# Side-chain replacements in a minibinder against an archaeal PadR-domain protein

The target was a transcription regulator PadR N-terminal domain-containing protein from a Heimdallarchaeota archaeon: MDELEDQYSKWKGQLNRGLIEFVTLLLLRKERHGYDILQLIRANIPVAEEIADGPIYALLSRLKHRGFLSSKLLQKQGKNRRYFSLTSSGVNLLQKMLQDWEIITSAIGEFQDISES

The starting design was a 63-residue minibinder: WRRRRNEAFQDAFDYLLEDAADRGLDADEYLDRVVESLEGEDDPEMQEFAAWLRRAARARRAQ

The site included a helical stretch of the target from D53 to R66, strand residues R81, R82 and F84, and the outlying R17 and Y35. Binder helix 1 supplied most of the starting contacts, while helices 2 and 3 met the target around D53 to R62. All structures and outcomes were computed, and none was tested by experiment. Each variant was compared with the baseline, the best design up to that point.

## The region around target H65 and P55

The first replacement, E7S, removed a helix 1 glutamate that only grazed target H65. It made no appreciable difference to predicted binding and was not kept. Serine was just as peripheral. Binder D11 lost its salt bridge to target K64, which suggested that this pairing was dispensable.

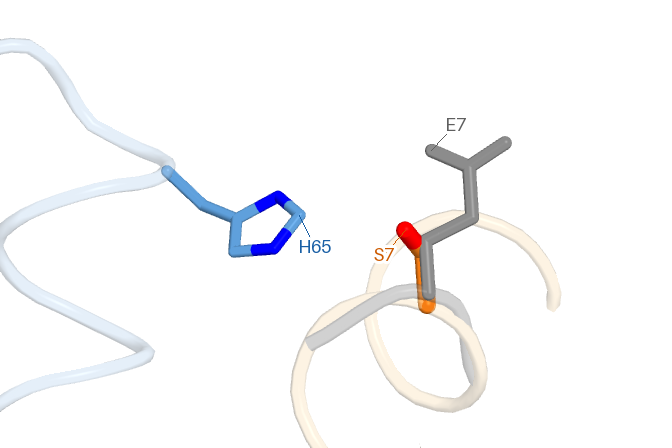
E7S beside target H65, with the old side chain in gray, the new one in orange and target residues in blue. The close-ups each come from a single predicted structure, whose polar contacts are dashed; the text follows the consensus of the predictions, so the two can differ.

L38W and D42E were made together. In helix 2, L38 had rested against target G54 and P55, while loop residue D42 had a backbone hydrogen bond with target R17. Scoring suggested much poorer binding, and the pair was dropped. W38 kept the leucine's partners, but E42 had no lasting contact and binder E41 left target P55. The bulky indole may have displaced the neighbouring loop, although neither replacement was tested alone.

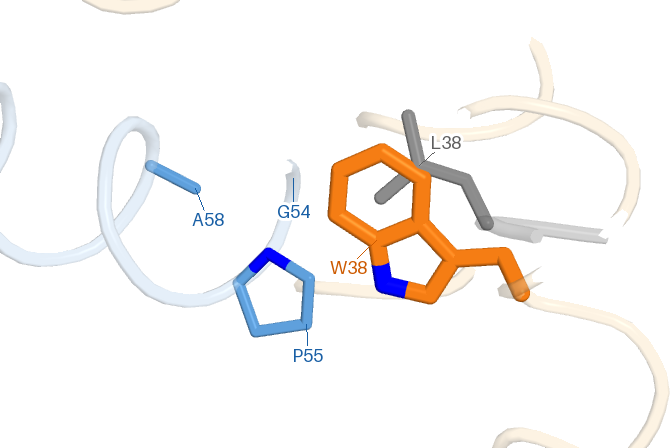
L38W with target G54, P55 and A58.

A8I enlarged a helix 1 alanine that lay against target H65 and shared a backbone hydrogen bond with target S61. The mutant looked like an improvement in the predictions and became the baseline. Isoleucine kept both interactions and added packing against target S61 and R62, probably filling space that alanine had left open. The gain came despite loss of the salt bridge between binder D11 and target K64.

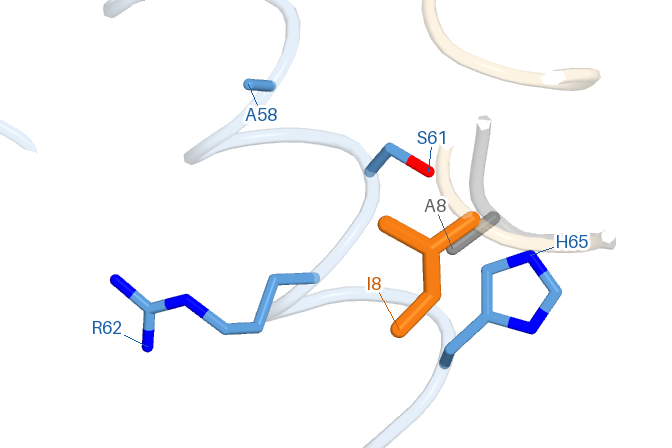
A8I with target A58, S61, R62 and H65.

D11K reversed the charge of a residue that touched and hydrogen-bonded to target H65. The predicted outcome was a severely destabilized complex, and the variant was discarded. It could not be placed reliably on the target, so its contacts were unknown. Repulsion between the new lysine and target K64 was a plausible cause.

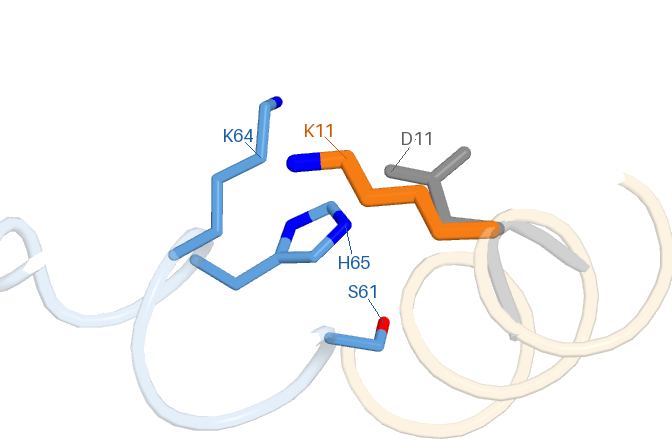
D11K laid onto the earlier design's pose, with target S61, K64 and H65.

## The flanks near target R81 and D53

The next variant combined D22E and E41Y. D22, in helix 1, had a salt bridge and packing with target R81 and a backbone hydrogen bond with target K79; loop residue E41 leaned on target P55. Versus the baseline, the variant was predicted to bind about equally well and was not adopted. E22 preserved the aspartate's interactions, as suited a like-charged substitute. Y41 stayed against P55 and hydrogen-bonded to the backbone of target A52, without evident net benefit.

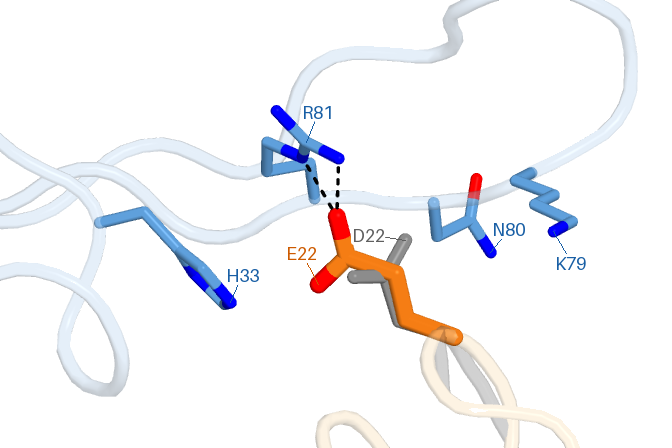
D22E with target H33, K79, N80 and R81.

A12G and Y30N shortened an alanine lying lightly against target Y57, A58 and S61, and a helix 2 tyrosine that touched and hydrogen-bonded to target D53. Benchmarked against the baseline, the variant ranked lower for predicted binding and was set aside. G12 only brushed Y57 and S61, and N30 no longer engaged the target. Binder R33 took over the salt bridge to D53 from R23, and binder Y15 lost Y57. Either the missing tyrosine or glycine's tendency to loosen a helix could have contributed.

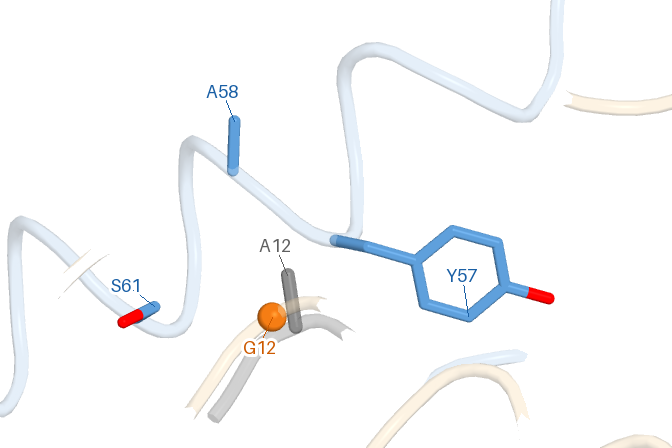
A12G with target Y57, A58 and S61.

D11L, Y15V, E18Y and R23F altered much of helix 1. D11 had hydrogen-bonded to target H65, and Y15 had lain against target Y57, S61, R82 and F84. E18 had paired with target R82, while R23 had paired with target D53 and touched target Y35. The replacements made predicted binding far weaker and were rejected. No dependable binding arrangement emerged. Removing salt bridges, a hydrogen bond and a central aromatic ring at once probably left too little to position the helix.

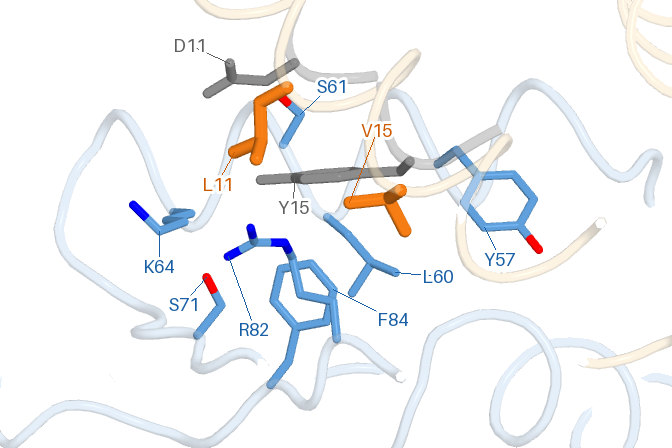
Y15V and D11L with target Y57, L60, S61, K64, R82 and F84.

E7R, L16Y, L38M and M46I spanned all three helices. E7 had skimmed target H65, and L16 had touched target Y57. L38 had covered target G54 and P55, and M46 had covered P55 and target A58. Scoring pointed to much poorer binding, so the baseline stood. R7 remained marginal and Y16 added a hydrogen bond to the G54 backbone, but M38 lost P55 and I46 disengaged. Binder R23 and Y30 also lost their polar links to target D53. New polar contacts elsewhere apparently could not offset these losses.

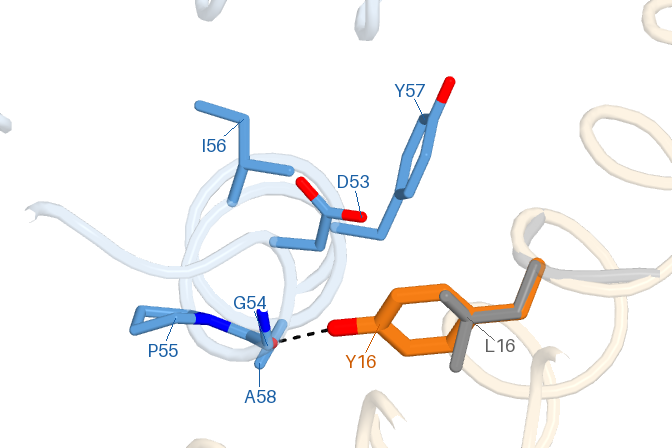
L16Y with target residues D53 through A58.

## The face from target Y57 to H65

D11T and Y15W changed the aspartate bonded to target H65 and the tyrosine set against target Y57, S61, R82 and F84. This mutant looked like a step forward in the model and became the baseline. T11 kept the H65 hydrogen bond and also met S61. W15 retained the tyrosine's partners and extended to target L60 and K64, while binder A12 and L16 gained contact with target Y57 and D53, respectively. The larger ring probably covered this partly nonpolar surface better, though its share of the gain was not isolated.

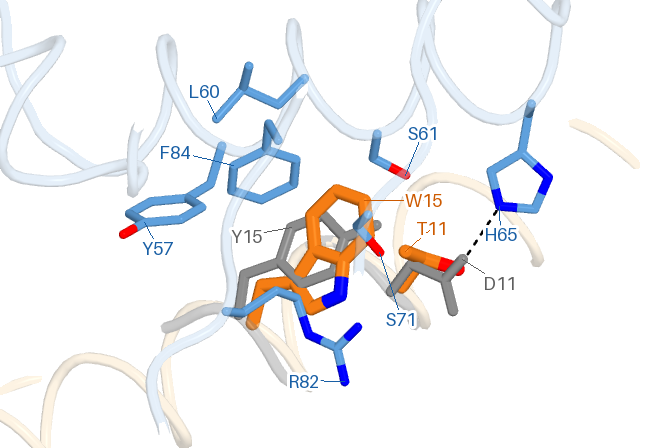
Y15W and D11T with target Y57, L60, S61, H65, R82 and F84.

A12I and W15H replaced the alanine against target Y57 and the tryptophan spanning target Y57, L60, S61, K64, R82 and F84. The computed outcome was a much less stable complex, and neither was kept. The binder shifted: I12 reached S61 and F84, while H15 left L60, S61 and K64 for target H33 and G34. Binder I8 lost its hydrogen bond to S61. Added bulk at position 12 and a smaller ring at 15 may together have pushed the helix out of place.

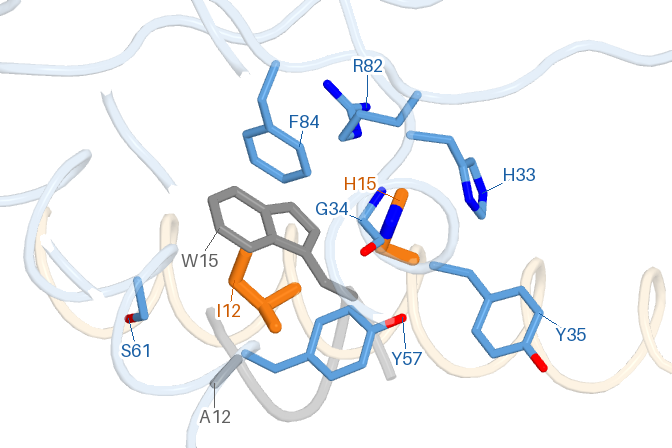
W15H and A12I with target H33, G34, Y57, S61, R82 and F84.

E7K, I8L, D43N and F49Y followed. E7 and D43 had only brushed target H65 and R17, respectively. I8 had fitted against target S61, R62 and H65, and F49, in helix 3, against target A58. Relative to the baseline, the variant was predicted to bind far worse and was dropped. K7 and N43 stayed marginal, and Y49 added contact with target G54. L8 kept the backbone hydrogen bond but lost the packing against S61 and R62, suggesting that isoleucine's branching near the backbone mattered, although the other replacements could have contributed.

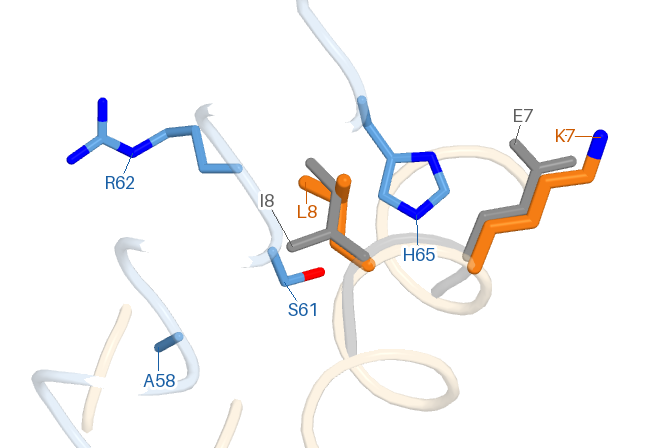
I8L and E7K with target A58, S61, R62 and H65.

## The binder's N-terminal end, loop and supporting helices

Among the residues changed by W1G, R4E, E29P and D42Q, only D42 had a persistent target contact, its backbone hydrogen bond with R17. Against the baseline, the variant ranked higher for predicted binding, and all four replacements were carried forward. E4 formed a salt bridge with target R66, while G1, P29 and Q42 had no stable contacts. Binder D43 now lay against R17. Swapping a positive charge for a negative one near R66 was the most direct explanation, though it was not tested separately.

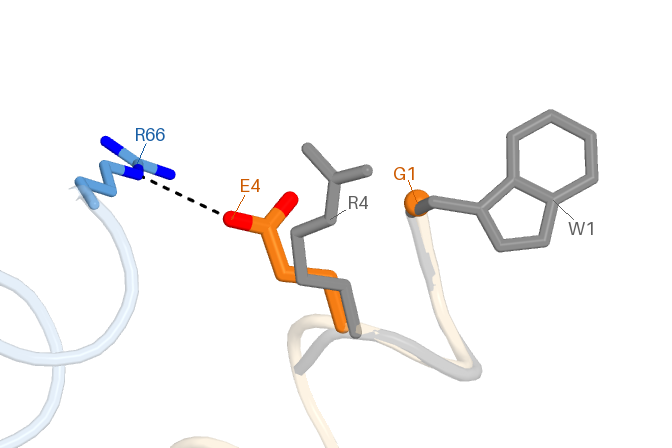
R4E and W1G with target R66.

E4R, I8A and T11D restored starting residues and were combined with L16F. E4 had paired with target R66, I8 and T11 had contacted target S61 and H65, I8 had also reached target R62, and L16 had touched target D53 and Y57. The set made predicted binding much weaker and was discarded. R4 lost the salt bridge, A8 lost its packing against S61 and R62, and F16 traded D53 for target G54. D11 regained its salt bridge to target K64, which apparently could not compensate.

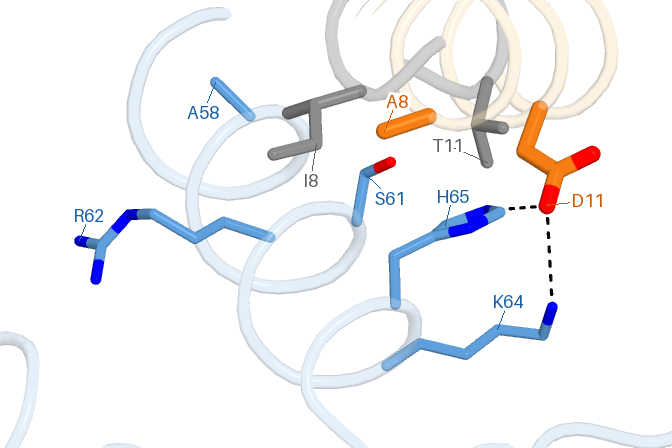
I8A and T11D with target A58, S61, R62, K64 and H65.

W15Y and F49N reduced the tryptophan covering the target surface between Y57, K64 and F84, and the phenylalanine on target A58. Scoring suggested far poorer binding, and the baseline was retained. Y15 lost only K64, while N49 scarcely reached A58 and binder M46 lost that contact too. Weakened nonpolar support from helix 3 may therefore have mattered alongside the smaller ring.

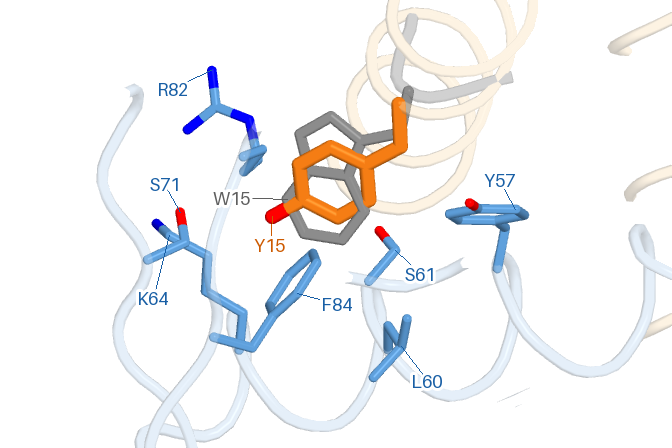
W15Y with target Y57, L60, S61, K64, R82 and F84.

E7R and E41Y revisited the glutamate skimming target S61 and H65 and the one against target P55. In the predictions this mutant looked essentially neutral, and it was not kept. R7 remained peripheral, Y41 again bonded to the backbone of target A52, and binder D43 formed a salt bridge with target R17. The contacts did not explain why these additions brought no gain.

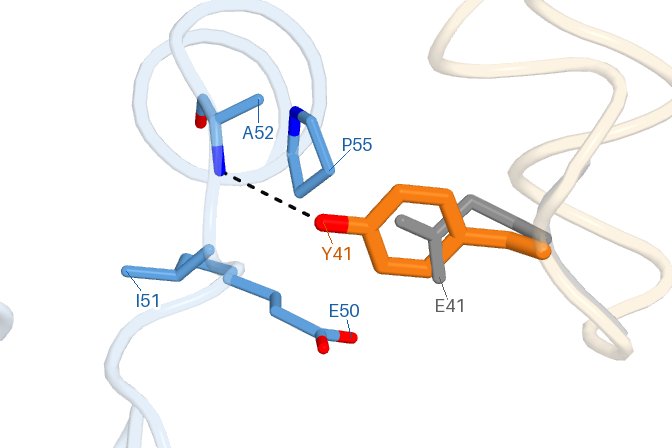
E41Y with target E50, I51, A52 and P55.

L16Y, D19K, V34G and M46F were introduced together. L16 had touched target D53 and Y57, and D19 had lain against Y57, close to the like-charged D53. V34 had grazed target G54, and M46 had covered target P55 and A58. The predicted outcome was a strongly destabilized complex, and the variant was rejected. K19 formed a salt bridge with D53, but binder R23 lost its own. Y16 left Y57, G34 made no lasting contact, and F46 kept the methionine's partners. The lysine seemingly just displaced an existing pairing, while glycine may have weakened helix 2.

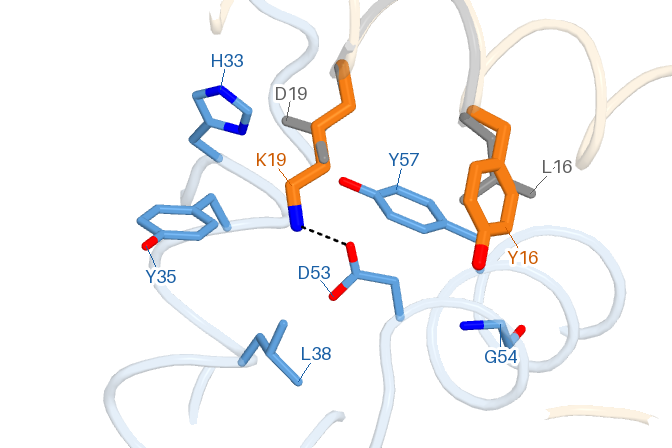
D19K and L16Y with target Y35, D53, G54 and Y57.

## The interface as a whole

The best design carried W1G, R4E, A8I, D11T, Y15W, E29P and D42Q. It was predicted to bind far better than the starting design, with a confidently modelled interface.

Its sequence was: GRRERNEIFQTAFDWLLEDAADRGLDADPYLDRVVESLEGEQDPEMQEFAAWLRRAARARRAQ

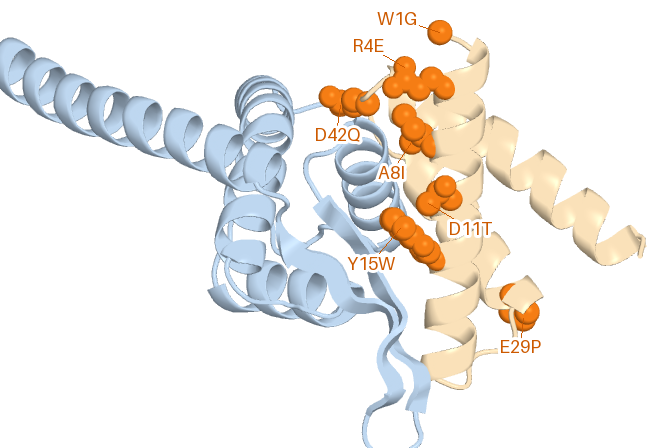
The final complex, with the target in pale blue, the binder in pale orange and side chains differing from the start as orange spheres.

The predictions favored close packing along binder helix 1. Isoleucine at position 8, against target S61, R62 and H65, was the only gain traced to a single replacement. The best design also had a small hydrogen-bonding threonine at 11, alanine at 12, leucine at 16, and tryptophan at 15 across target Y57, L60, S61, K64, R82 and F84.

Around this core, the favored arrangement matched the target's charges: acidic binder residues at 4, 18 and 22 faced target R66, R82 and R81, while binder R23 and Y30 engaged target D53. Nonpolar binder residues L38, M46 and F49 covered target G54, P55 and A58. Positions 7 and 41 tolerated change without predicted benefit.

The predictions argued most directly against lysine at 11. Smaller side chains at 15, aromatics at 16, and replacements at 12, 38, 46 or 49 appeared only in poorer variants, though always alongside other changes. Added hydrogen bonds or salt bridges did not rescue predicted binding in variants that gave up central packing.